A tryptophan, the only one in the chain, lies on a strand at the site considered here. Around it are aliphatic side chains, a short charged stretch and a strand edge with backbone available for pairing. The target is U6 snRNA-associated Sm-like protein LSm5 from Asteraceae, and the binder is a 93-residue minibinder.

Target sequence: MAHNPSQLLPSELIDRCIGSKIWVIMKGDKELVGTLKGFDVYVNMVLEDVTEYEITPEGRRITKLDQILLNGNNIAILVPGGSPDPE

Starting binder: PPNISDIPAFVIIAVELPSPGESDEEVRKRALREAIEFLERHGRLPGVAEFLRRELNGEDDEDDDLLEILEEELERDPEAGTATYIAVIRRVQ

Predicted structure:
């Protein structure tokens, strides 16, 4: 039942980020930074106040979004409290 | 010189892969390789990508490692035919 106290479960780390900024690197050409509002066991996430970075042949395109729902199977890397370079 | 300020306190890898009957170690190696490829494609977190590449190659590391794998998990979904590799990486203080 109880996990080893010295281990940090991924869900525990993500849960501590609710209400805070999280940086998400997607499997495709997109990254997102936003305030984590919620997630589920499949790591589907709701982010608010989002900055989206898209890699294009002409460089990185930046878009602002109010809210986005992320599908967990498109996520590759999560960085709690992190962000990429300024726009 | 290395820039320690570019290494976050925690990084979570969560990579879902097709899993056509490979061993856990084979799936782990594929997941590490894909995570490195995503980081390099995005041009992000080169210190993390370097750490993962050393881990993938099984290289003895110098005593200067700035990162450690704190926890890792491999979850299989036989209905979907996929596996998800999850790793929590922590910056060593």

All structures and outcomes here are model predictions, and none has been checked by experiment.

At the start, the binder's first strand pairs with target A76 and L78, while its first helix lies against target I25, K27 and I77, near the tryptophan, W23. Mutations are always in the binder, and each variant is compared with the baseline, the best design so far.

## Variant 1: the second strand

Binder E71 hydrogen-bonds to target Q7, and binder E73 grazes target P10. What happens with E71K+E73W?

Result: The variant underperforms badly in silico, and no reliable pose emerges. Charge reversal or the bulky indole may be responsible, but the two cannot be separated.

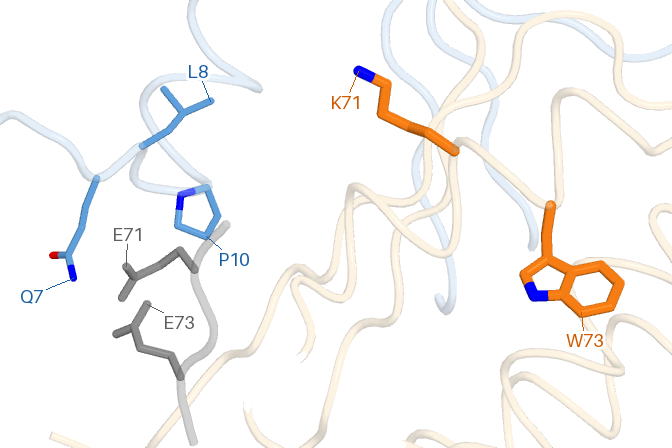
E71K+E73W laid onto the earlier pose near target Q7, L8 and P10, with old side chains gray, new ones orange and target residues blue. Dashes in these pictures mark polar contacts in a single prediction; the discussion ignores those that don't recur across predictions.

## Variant 2: along the paired strand

Binder A14 pairs its backbone with target A76, which binder I13 only brushes, and binder E73 skims target P10. How does I13M+A14L+E73R fare?

Result: It is expected to hurt severely. The binder has no dependable placement, so contacts cannot tell us which mutation matters.

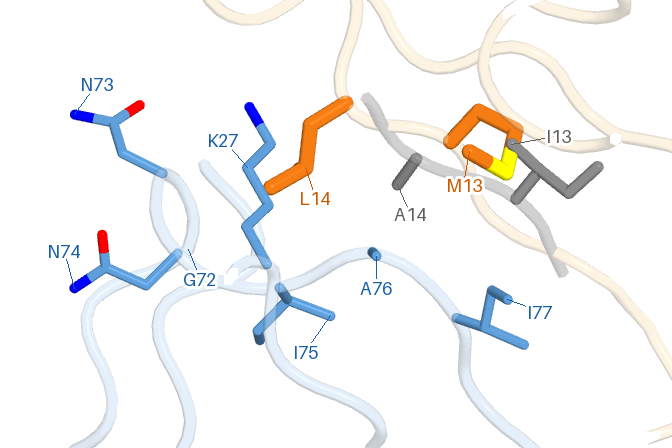
A14L and I13M beside target K27 and G72 through I77.

## Variant 3: the end of the first helix

Binder H42 rests against target I25, D29, K30, E31 and I55, with hydrogen bonds that include E31 and the backbone of M26 and G28. What does H42K do?

Result: Lysine outperforms histidine in silico, and H42K enters the baseline. K42 still touches target I25, keeps the bonds to M26 and G28, and forms a salt bridge with E31. A flexible, positive side chain probably suits this cluster of carbonyls and a carboxylate. The pose also shifts, bringing binder A14 against target V43.

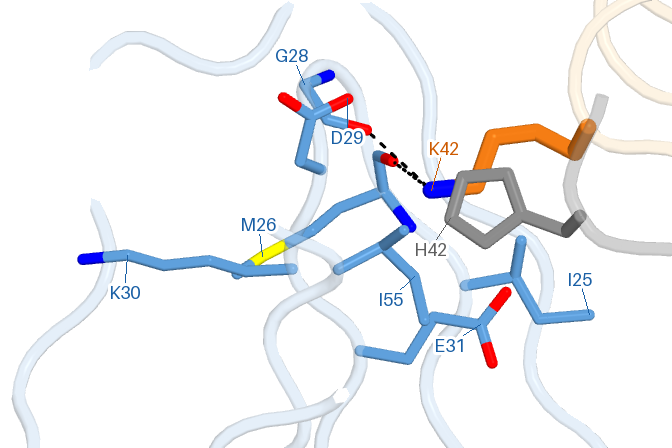
H42K among target I25, M26, G28, D29, K30, E31 and I55.

## Variant 4: strand and helix together

Binder A14 touches target V43 and pairs with A76, while binder F38 covers target I25, M26, K27, I75 and I77. What should we expect from A14R+F38V?

Result: The pair is expected to help, and both mutations are carried forward. R14 retains the pairing, lies along target V43, G72 and I75, and hydrogen-bonds to the backbone of Y42 and G72. V38 touches target A76, and in the shifted pose binder E34 forms a salt bridge with target K27. Arginine's reach, valine's smaller size or both could explain the gain.

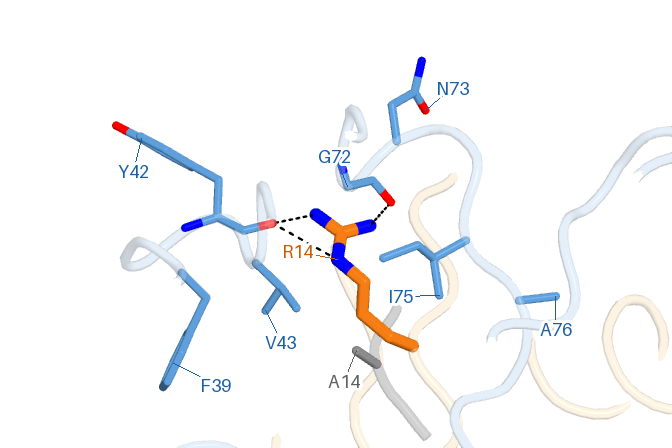
A14R with target F39, Y42, V43, G72, N73, I75 and A76.

## Variant 5: three separate patches

Binder E16 touches target N73 and bonds through its backbone to K27. Binder V38 sits on target A76, and binder V88 on target P10 and L13. Where does E16R+V38E+V88A lead?

Result: It underperforms by a wide margin in silico, without a trustworthy pose. Placing a carboxylate on a nonpolar patch is a plausible cost, as is trimming V88, though neither is isolated.

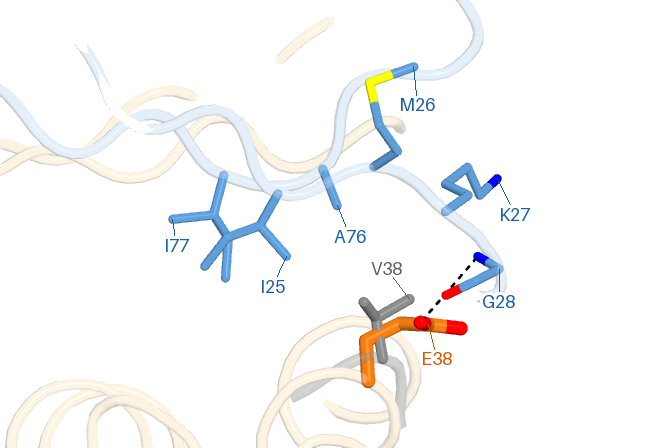
V38E near target I25, M26, K27, G28, A76 and I77.

## Variant 6: two smaller side chains

Binder I12 nestles against target L13, I14 and L78 and pairs with the L78 backbone. Binder E71 now only skims target Q7, L8 and P10. What follows from I12G+E71A?

Result: The change is expected to hurt greatly, and the binder finds no convincing pose. Glycine is the likelier cause, since it removes the side chain and tends to destabilize a strand.

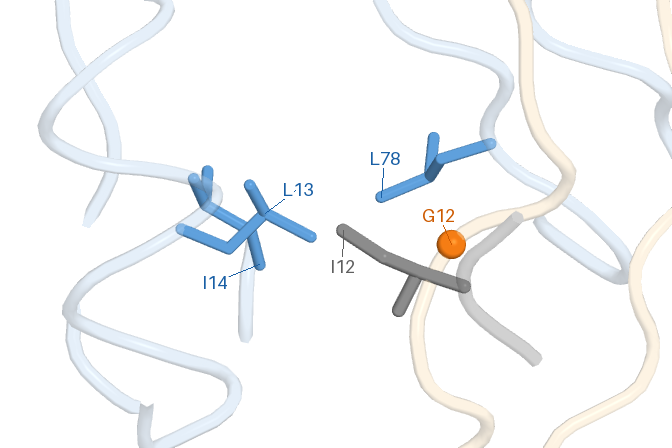
I12G laid onto the earlier pose, facing target L13, I14 and L78.

## Variant 7: arginine and proline

Binder I12 lies on target L13, I14 and L78, and binder E16 meets target K27 and N73. How does I12R+E16P compare?

Result: The two designs are about level in silico, so the baseline stays. The strand slides: R12 pairs with target A76, touches G72, I75 and L78, and bonds to the backbone of V41 and G72. P16 has no lasting contact, and binder R14 leaves target V43. R12 seems to take over part of the role of R14.

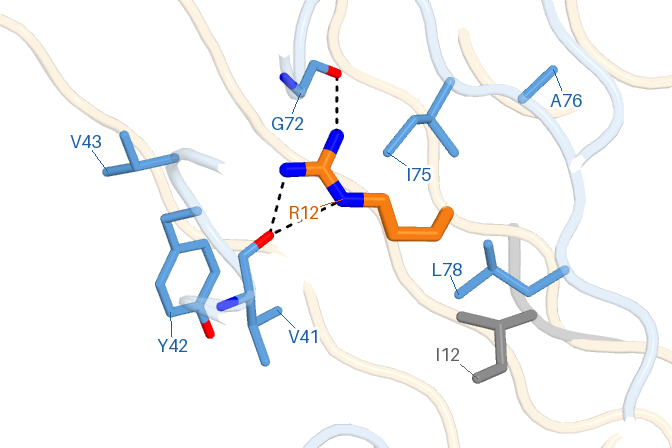
I12R, with the old binder laid onto the new pose, near target V41, Y42, V43, G72, I75, A76 and L78.

## Variant 8: two phenylalanines

Binder K42 touches target I25 and E31 and bonds to the backbone of M26, G28 and K30. Binder L70 hardly reaches target L8. What comes of K42F+L70F?

Result: This pair heavily underperforms the baseline in silico. F42 keeps only target I25, F70 meets target P10, and the pose moves. A phenyl ring cannot replace lysine's hydrogen bonds, but added bulk at either position may matter as much.

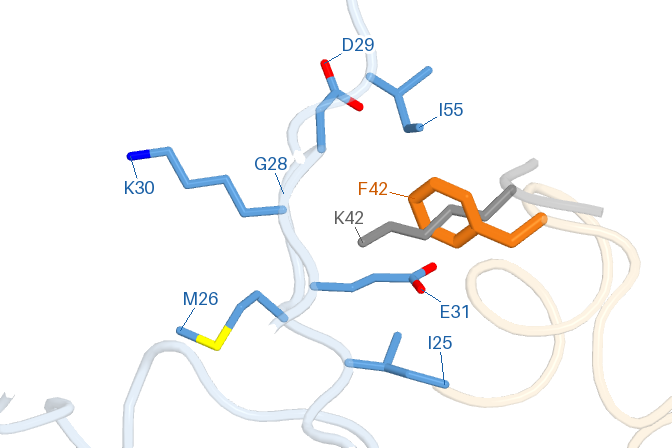
K42F among target I25, M26, G28, D29, K30, E31 and I55.

## Variant 9: outside the contact surface

Binder P2, E50 and E75 have no stable contact with the target. What is the effect of P2I+E50R+E75V?

Result: The combination is expected to hurt. I2 and R50 remain unengaged, V75 reaches target Y42, and binder K42 gains a salt bridge with target E31. These contacts do not explain the decline.

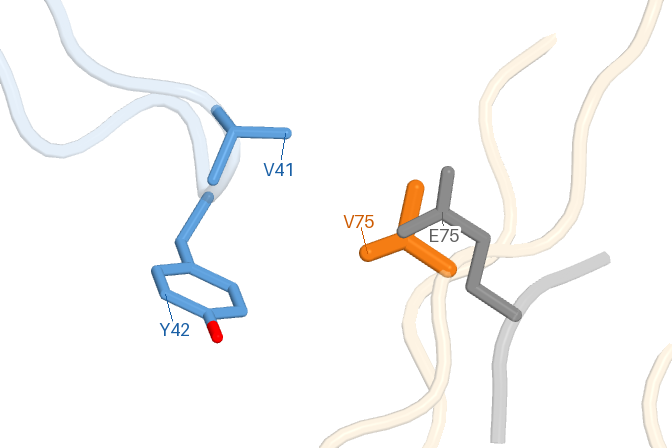
E75V beside target V41 and Y42.

## Variant 10: both ends of the first strand

Binder F10 lies against target L13 and P80, and binder E16 against target K27 and N73. How does F10H+E16L turn out?

Result: In silico it underperforms drastically, with no credible pose. Histidine is more polar than phenylalanine and probably suits a leucine and proline surface poorly, although E16L may contribute.

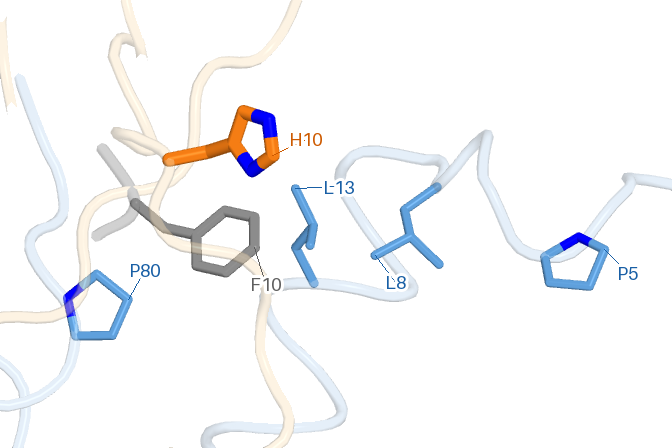
F10H near target P5, L8, L13 and P80.

## Variant 11: branched side chains

Binder I12 contacts target L13, I14 and L78, while binder K42 touches target I25 and E31 and bonds to the nearby backbone. What about I12T+K42I?

Result: The variant roughly ties in silico and is not kept. I42 touches only target I25. The strand slides, so T12 pairs with target A76 and meets V43 and L78, while binder P2 and I4 reach target L13, R16 and C17. These gains may offset the lost bonds, so lysine at 42 appears dispensable in this pose.

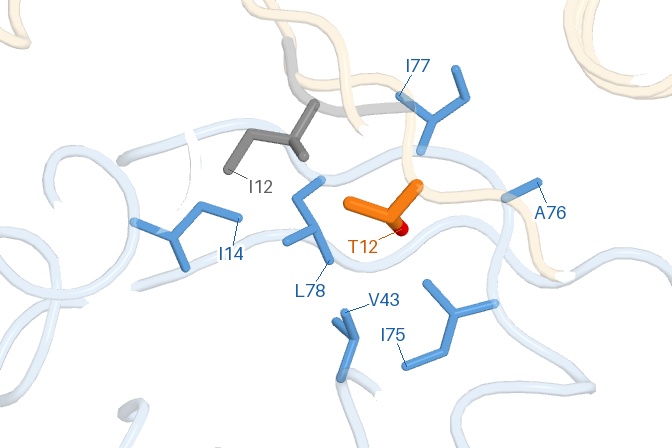
I12T, with the old binder laid onto the new pose, near target I14, V43 and I75 through L78.

## Variant 12: position 13

Binder I13 makes only glancing contact with target A76. What does I13A alone do?

Result: Alanine underperforms isoleucine in silico. A13 grazes target I75 and A76, the pose shifts, and binder I12 loses its pairing with target L78. Isoleucine favors strand structure, so it may support the binder's shape despite touching so little.

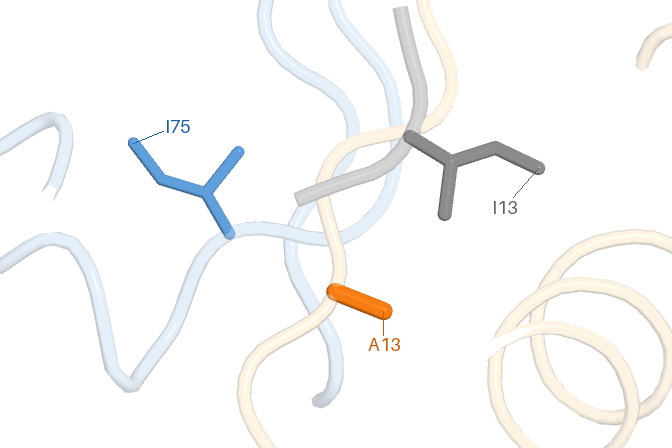
I13A, with the old binder laid onto the new pose, beside target I75.

## Variant 13: positions 14 and 16

Binder R14 bonds to the backbone of target Y42, G72 and A76 and lies along V43 and I75. Binder E16 meets target K27 and N73. How does R14Y+E16T perform?

Result: It is expected to hurt. Y14 rests on target K27 and A76, T16 has no persistent contact, and binder E34 loses its salt bridge with target K27. Tyrosine probably cannot reproduce arginine's reach to backbone carbonyls, though the mutations are not separated.

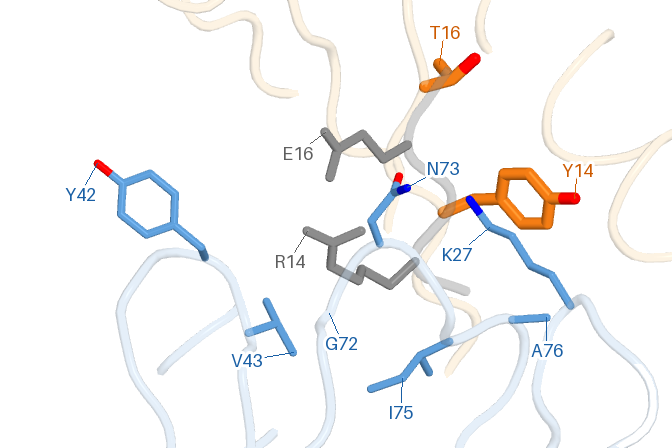
R14Y+E16T with target K27, Y42, V43, G72, N73, I75 and A76.

## Variant 14: loop, helix and strand

Binder S19 and E55 have no regular target contact, and binder E71 skims target Q7, L8 and P10. What happens with S19R+E55V+E71A?

Result: This variant outperforms the baseline in silico, and all three mutations are adopted. R19 and V55 stay off the target, while A71 settles on target P10, where a small nonpolar group plausibly fits. The strand slides so that binder F10 pairs with target L78 and also touches I14 and C17. No single mutation can be credited, but the presence of E71A here points further toward glycine as the problem in variant 6.

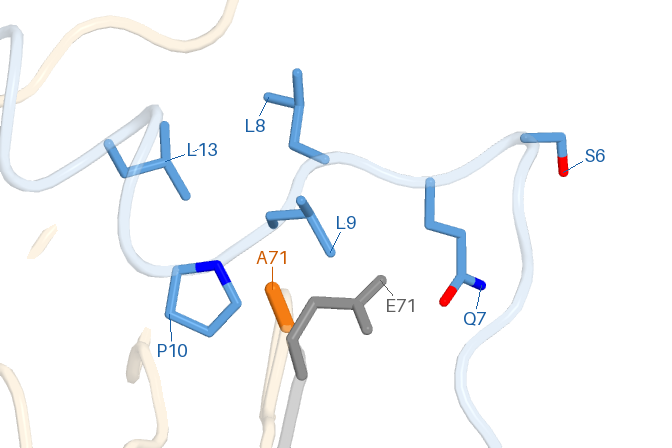
E71A beside target S6 through P10 and L13.

## Variant 15: threonine and tryptophan

Binder I12 now pairs with target A76 and touches V43, I75 and L78. Binder L39 sits on target I77. What do we get from I12T+L39W?

Result: A large loss in silico, as the variant underperforms the baseline. T12 keeps the pairing but loses target I75. W39 still touches target I77, while binder V11 no longer does. Since I12T appeared in an earlier tie, crowding by tryptophan is the stronger suspect, though the baseline has changed since then.

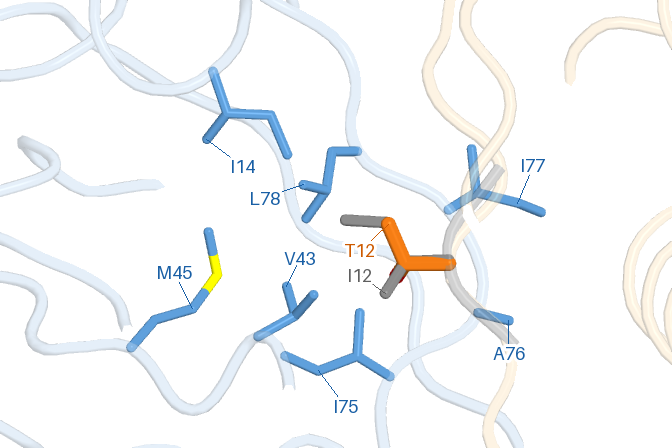
I12T near target I14, V43, M45 and I75 through L78.

## Variant 16: around the helix end

Binder R41 bonds to the backbone of target K27, binder L45 touches target I25, and binder E72 brushes target M1 and P10. How does R41Q+L45V+E72N fare?

Result: It is expected to hurt substantially. None of the new residues holds a contact, and binder F10 loses its pairing with target L78 as the pose shifts. The shorter side chains at 41 and 45 probably fall short of their partners.

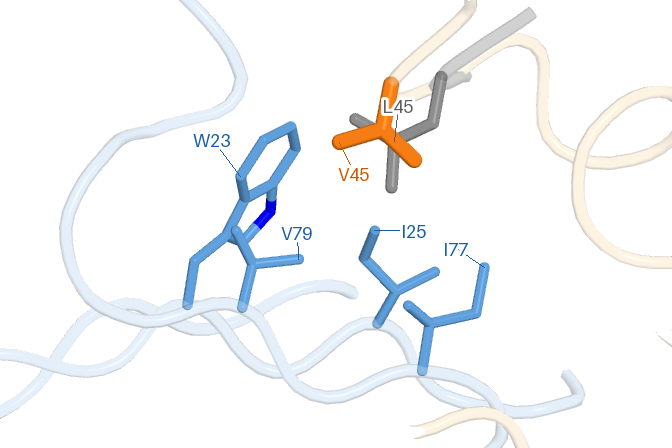
L45V near target W23, I25, I77 and V79.

## What the target wants

The best design is variant 14, which carries A14R+S19R+F38V+H42K+E55V+E71A and far outperforms the start in silico, with a confidently predicted interface.

Final binder: PPNISDIPAFVIIRVELPRPGESDEEVRKRALREAIEVLERKGRLPGVAEFLRRVLNGEDDEDDDLLEILAEELERDPEAGTATYIAVIRRVQ

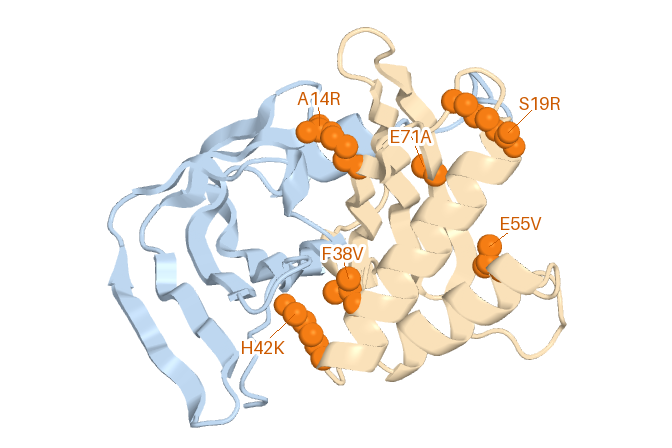
The final complex, with the target pale blue, the binder pale orange and side chains that differ from the start as orange spheres.

The predictions favor a binder strand paired with the target's edge, with binder F10 opposite target L78 and binder I12 opposite target A76. Position 10 appears to want a nonpolar ring against target L13, I14, C17 and P80. Isoleucine suits 12 and 13, although 12 has accepted arginine or threonine alongside other mutations. At 14, arginine can reach the backbone of target Y42.

On the helix side, the models favor moderate nonpolar residues at binder 38, 39 and 45, covering target A76, I77 and I25. Long positive side chains at binder 41, 42 and 44 meet the target backbone and, for the latter two, E31, with R44 also lying against target W23. Binder E34 complements target K27, and binder A71, I86 and V88 cover target P10.

The clearest single mutation to avoid is alanine at 13. Combined mutations also argue, less directly, against glycine at 12, histidine at 10, an acid at 38, bulky aromatics at 39 or 42, and shorter side chains at 41 and 45.